Redesigning a minibinder against a DUF3892 protein

The target was a DUF3892 domain-containing protein from Paenibacillus xerothermodurans, or possibly one domain of it. Its site was a largely hydrophobic patch where a helix met strands, bordered by loops bearing polar and charged residues.

Target sequence: MGPHTVNPNKAIIRAVHYDNGAIGAVQFQNGAVADIAHAIGMAEAGMIEDVNTGRNREGQKTLRSYPDGDPSNNLSNLPRF

Starting minibinder, 73 residues: SPEVRLDIVLFDIFTARMKRKLRKARGAGERMRLLERFRKGANYIYNRLKDKDPRAAEEVLRELAEFIRLVFQ

Predicted complex (target, then binder):
């Protein structure tokens, strides 16, 4: 890892797009964007660090940060696009 | 297709990270948990690719076989 790189081993997601208050898409460290359904599938397959899935108040599946996960990749703290 | 390219790139990132974790693993239990996780992710990407880009799907299987070999060496 170089001296000024984003942590490539911990925070695979670097930005989040919200649609009406819910996550609608995510951007990965390599710049690629996946819609929420694709991202949920990847998370359920264990491919995304420090996130899991859950349901919001309306019963819709979404991504969630682990409570004890790395604060630097907490979804609510990521830039929005 | 852009969706196929995304799956390939993300699988490559996942593979590299999982191999790094495996090199640092401190016992058989951690190594088996890593294998289970890698197999699950590999199966997910394989199923997404198998009908769209069969050669890429085959490379996923080759990476899974290599990861298994590394776990048990």

All structures and effects on binding came from a prediction model, so they were presumably sensible guesses, but none was measured. Each trial made replacements in the template, the best design so far.

In trial 1, changing binder glycine 41 to tyrosine and tyrosine 44 to valine made binding far less likely, by the model. On the binder's second helix, Gly41 had made a backbone hydrogen bond to target Ala45, and Tyr44 had covered target Gly41, Met42, Ala45 and Met47. No reliable pose emerged, perhaps because one replacement crowded the interface while the other hollowed it.

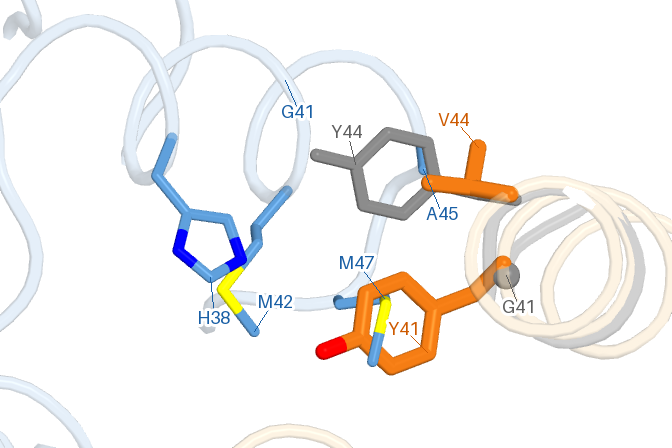
Glycine 41 to tyrosine and tyrosine 44 to valine, overlaid on the template's pose near target Ala45 and Met47, with old side chains gray, new ones orange and target residues blue. The close-ups each come from a single predicted structure, whose polar contacts are dashed; the text counts only contacts that most of the models share.

Trial 2, phenylalanine 14 to tyrosine with arginine 17 to asparagine, was far less likely to bind, by the model. On the first helix, Phe14 had rested on target Met47, while Arg17 had reached target Asn9 and Glu49. The variant could not be placed confidently; asparagine could not have kept the salt bridge to Glu49.

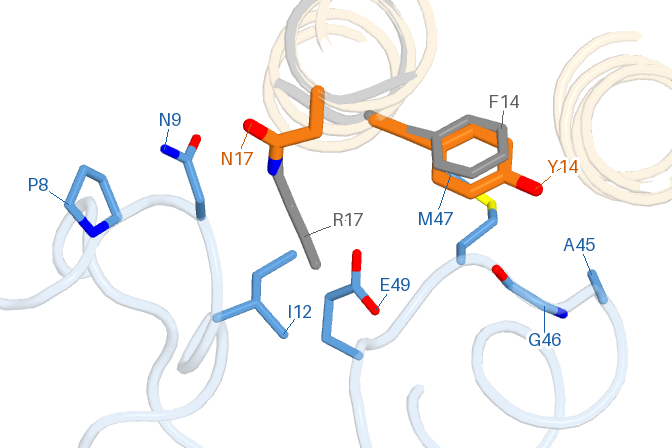
Phenylalanine 14 to tyrosine and arginine 17 to asparagine, overlaid on the template's pose near target Asn9, Met47 and Glu49.

Trial 3 changed phenylalanine 14 to leucine and arginine 37 to aspartate, and the predicted chance of binding fell sharply. Binder Arg37 had bonded to target Glu49 and the Gly46 backbone. The new pose was uncertain, but aspartate might have repelled that glutamate.

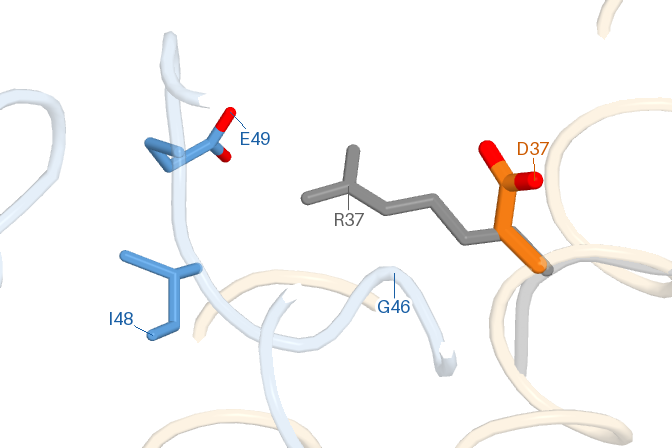
Arginine 37 to aspartate, overlaid on the template's pose near target Gly46 and Glu49.

With phenylalanine 14 to serine and arginine 48 to alanine, trial 4 was judged much less likely to bind. Binder Arg48 had lain against target His38 and hydrogen-bonded to it. Shrinking both side chains plausibly removed too much contact, and the model found no convincing pose.

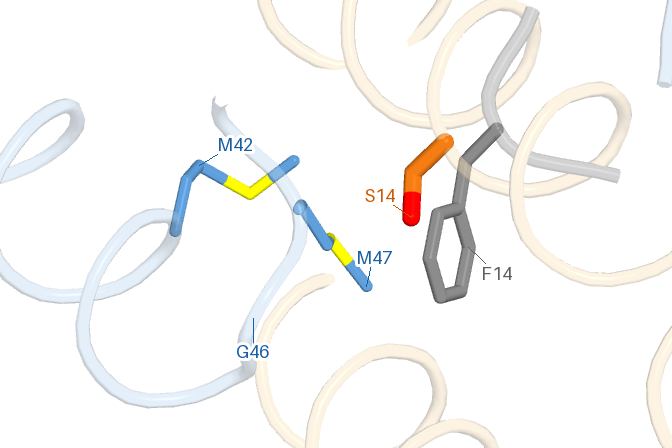
Phenylalanine 14 to serine, near target Met42 and Met47.

Trial 5, leucine 10 to methionine with arginine 69 to lysine, was more likely to bind, by the model, and became the template. Binder Met10 kept leucine's contacts with target Phe28 and Met42 and added Ala11. Position 69, on the third helix, had no lasting target contact, so methionine's longer, flexible chain was the likelier cause, though it was not tested alone.

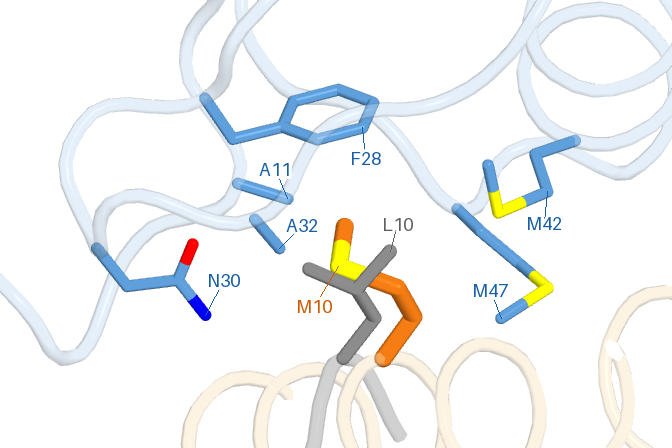
Leucine 10 to methionine, near target Ala11, Phe28 and Met42.

In trial 6, isoleucine 13 to alanine and arginine 20 to glutamine left predicted binding about as likely, and the template stayed. Binder Ile13 had leaned on target Asn9, Lys10 and Asn30, whereas alanine only grazed the asparagines. Neither residue at position 20 held a steady contact. This polar edge apparently depended little on bulk.

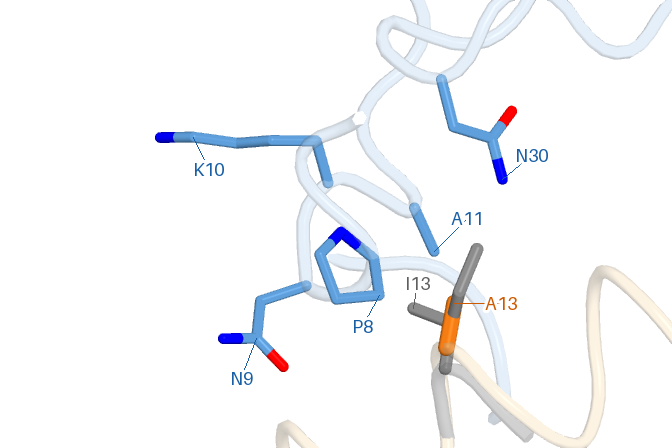
Isoleucine 13 to alanine, near target Asn9, Lys10 and Asn30.

Trial 7 changed lysine 40 to valine and isoleucine 45 to valine, which raised the modelled likelihood of binding; both were carried forward. Binder Val45 still met target Met47, but Val40 only brushed target Ala45, where lysine had packed. Binder Arg20 gained contact with target Asn9, while binder Lys21 and Arg37 lost their salt bridges to target Glu49. These contacts did not readily explain the gain.

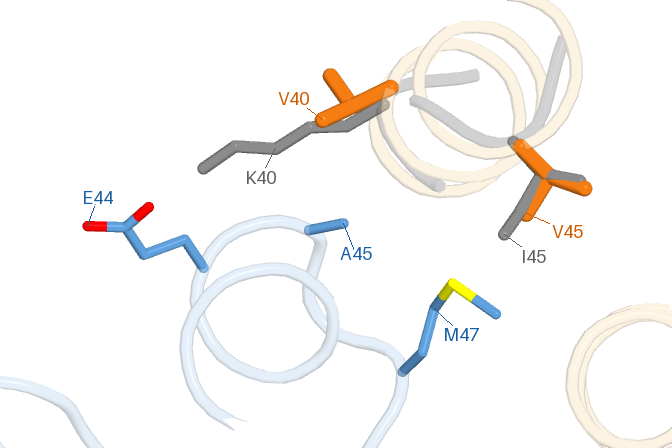
Lysine 40 to valine and isoleucine 45 to valine, near target Ala45 and Met47.

Leucine 6 to proline and arginine 17 to methionine, in trial 8, made binding far less likely in the prediction. Binder position 6 kept target Ala34 but lost His38. Binder Met17 touched target Ile12 and Glu49 without arginine's salt bridge, although binder Lys21 and Arg37 regained theirs. Proline, lacking a backbone amide hydrogen, may also have disturbed the first helix.

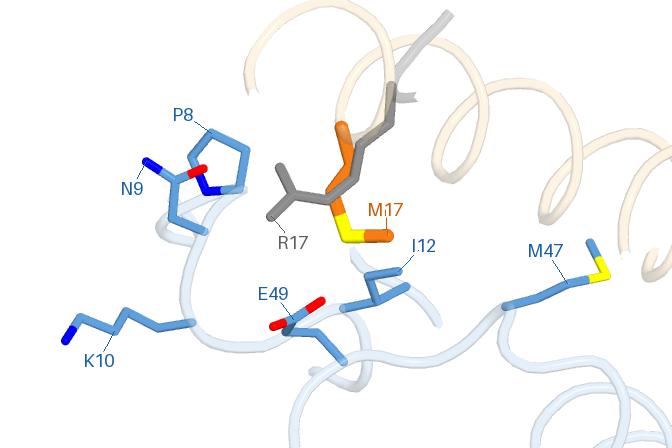
Arginine 17 to methionine, near target Lys10, Ile12 and Glu49.

Trial 9, valine 40 to arginine with tyrosine 44 to phenylalanine, was about as likely to bind, by the model, and was not kept. Binder Arg40 lay on target Ala45 and hydrogen-bonded to the Glu44 backbone, and binder Lys21 and Arg37 again paired with target Glu49, without net benefit. Binder Phe44 retained tyrosine's partners, suggesting that the hydroxyl was dispensable.

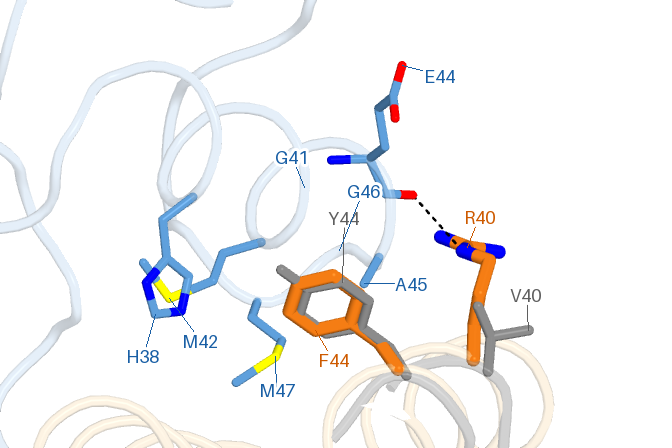
Valine 40 to arginine and tyrosine 44 to phenylalanine, near target Met42, Glu44 and Ala45.

Trial 10 combined glycine 41 to proline with tyrosine 44 to phenylalanine; the predicted chance of binding hardly moved, and the template stood. Binder Pro41 settled against target Ala45 and Met47, which glycine had only skimmed, while binder Ile13 and Arg20 lost loop contacts. A compact side chain seemed to fit at position 41.

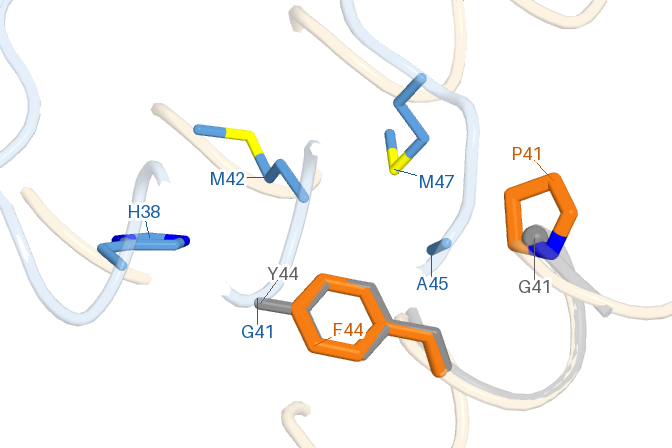
Glycine 41 to proline and tyrosine 44 to phenylalanine, near target Ala45 and Met47.

After tyrosine 44 to glutamine and arginine 48 to lysine, trial 11 was far less likely to bind, by the model. No dependable pose remained. Polar glutamine probably suited the target's methionines poorly, and lysine kept the charge but lacked arginine's flat guanidinium group for meeting target His38.

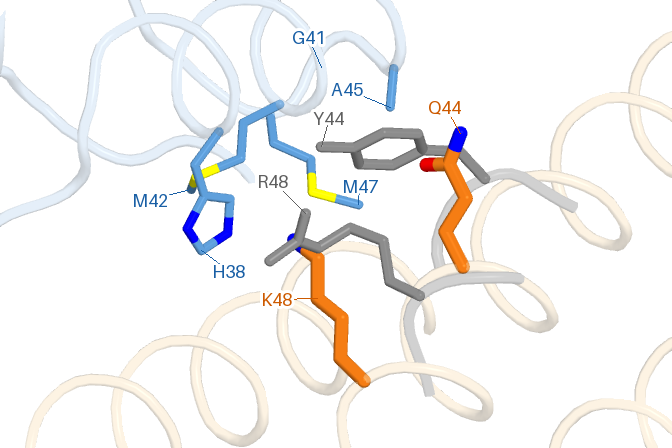
Tyrosine 44 to glutamine and arginine 48 to lysine, near target His38, Met42 and Met47.

Trial 12 changed arginine 17 to asparagine and valine 45 to tyrosine, and the model rated binding much less likely. It could not position the binder with confidence. Losing the salt bridge to target Glu49, or forcing a large ring against target Met47, could have been responsible.

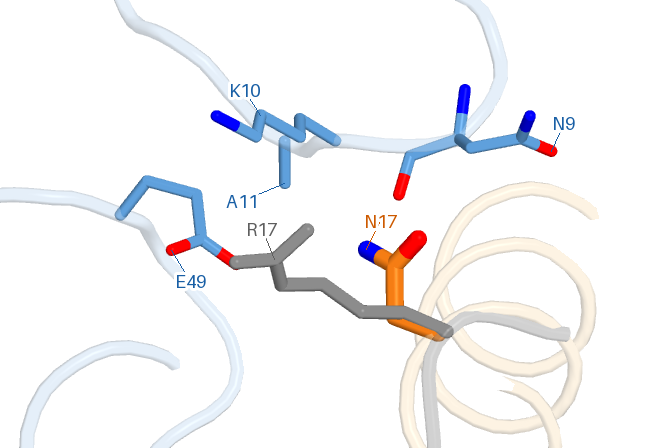
Arginine 17 to asparagine, overlaid on the template's pose near target Lys10 and Glu49.

In trial 13, methionine 10 to phenylalanine and valine 45 to tyrosine greatly lowered the predicted likelihood of binding. The pose was unresolved. Both positions had accepted different aliphatic residues, so rigid rings may have fitted poorly against target Phe28, Met42 and Met47.

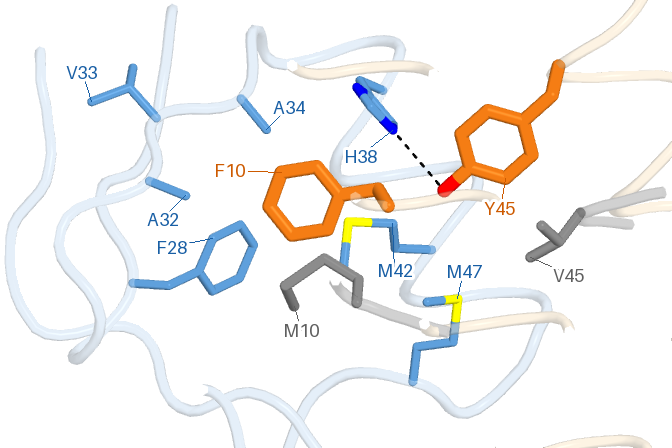
Methionine 10 to phenylalanine and valine 45 to tyrosine, near target Phe28, Met42 and Met47.

Trial 14, aspartate 7 to glutamate with phenylalanine 14 to histidine, came out far less likely to bind in the model. Yet binder Glu7 kept the hydrogen bond to target His38 and added packing there, and binder His14 still met target Met47. The contacts left the drop unexplained, though histidine's polarity might have mattered.

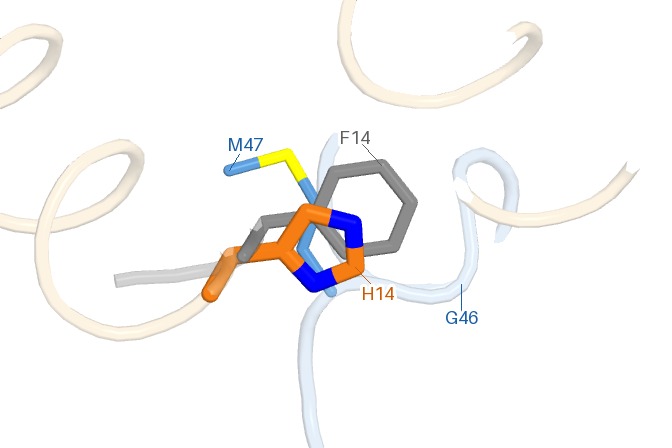
Phenylalanine 14 to histidine, near target Gly46 and Met47.

Tyrosine 44 to leucine and arginine 48 to methionine made trial 15 much less likely to bind, by the model. No trustworthy pose was found. Hydrophobicity alone apparently could not replace both the ring over the target's helix and the hydrogen bond to target His38.

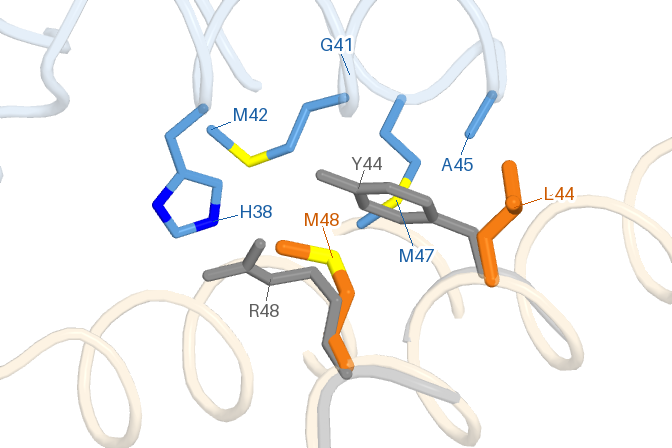
Tyrosine 44 to leucine and arginine 48 to methionine, overlaid on the template's pose near target His38 and Met42.

Trial 16 changed glutamate 3 to lysine and alanine 16 to asparagine, giving a new template that was predicted more likely to bind. Binder Glu3 had scarcely reached target His38, whereas Lys3 formed a salt bridge with target Asp35. Position 16 made no steady contact, so the new charge pair was the more plausible explanation.

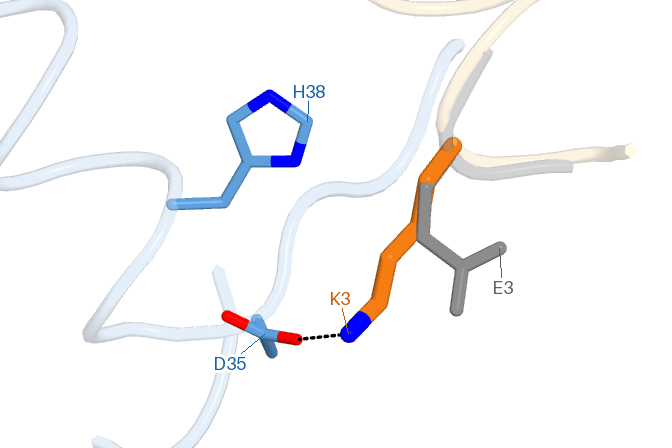
Glutamate 3 to lysine, near target Asp35 and His38.

In trial 17, phenylalanine 11 to tyrosine and aspartate 12 to arginine made little difference to the modelled chance of binding, and neither was retained. Either ring only brushed target Met47, and position 12 held no stable contact, consistent with a peripheral role.

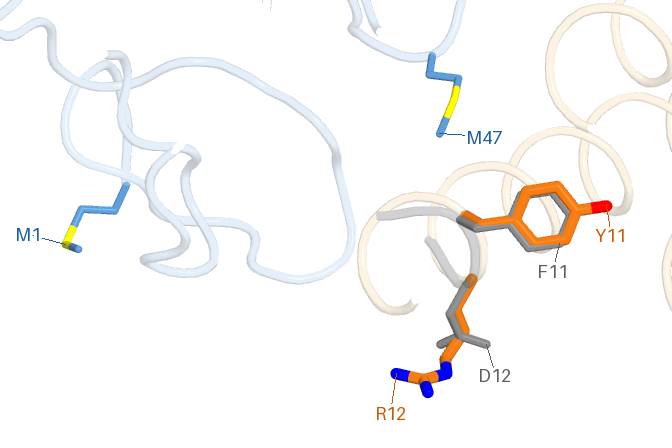
Phenylalanine 11 to tyrosine and aspartate 12 to arginine, with target Met1 and Met47.

Trial 18, aspartate 7 to glutamate with phenylalanine 14 to leucine, was far less likely to bind, by the model. The original residues had met target His38 and Met47, respectively, and the variant had no assured pose. Every design lacking Phe14 had fared badly, which implicated its ring, though always alongside another replacement.

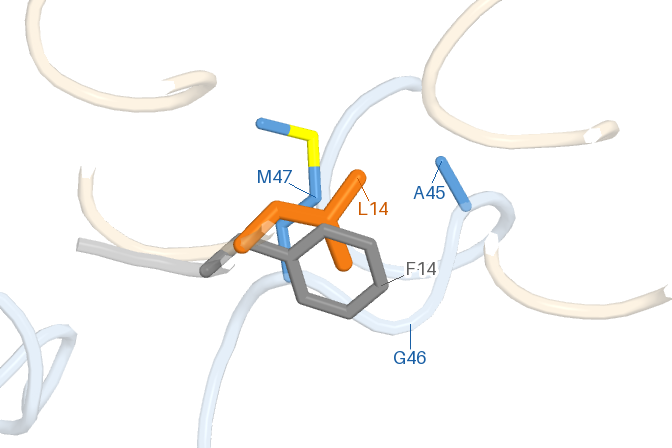
Phenylalanine 14 to leucine, near target Ala45 and Met47.

The best design came from trial 16 and was far more likely to bind than the start, by the model. It carried Lys3, Met10, Asn16, Val40, Val45 and Lys69.

Final sequence: SPKVRLDIVMFDIFTNRMKRKLRKARGAGERMRLLERFRVGANYVYNRLKDKDPRAAEEVLRELAEFIKLVFQ

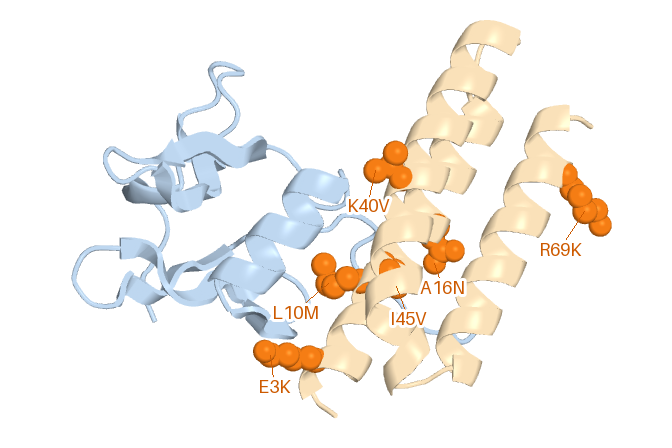
The final complex, with the target pale blue, the binder pale orange and side chains that differ from the start as orange spheres.

The predictions favored a hydrophobic center on the binder: methionine at 10 against target Ala11, Phe28 and Met42, phenylalanine at 14 and a small aliphatic residue at 45 against target Met47, and tyrosine or phenylalanine at 44 over the target's helix. Around it, they favored binder Leu6, Asp7 and Arg48 at target His38, lysine at 3 for target Asp35, and arginine at 17 for target Glu49. Extra salt bridges did not reliably help. With the caution that replacements always came in pairs, the predictions argued against losing Phe14, Arg17, Arg48 or the ring at 44, and against proline at 6, glutamate at 7, aspartate at 37 or aromatic rings at 10, 41 and 45.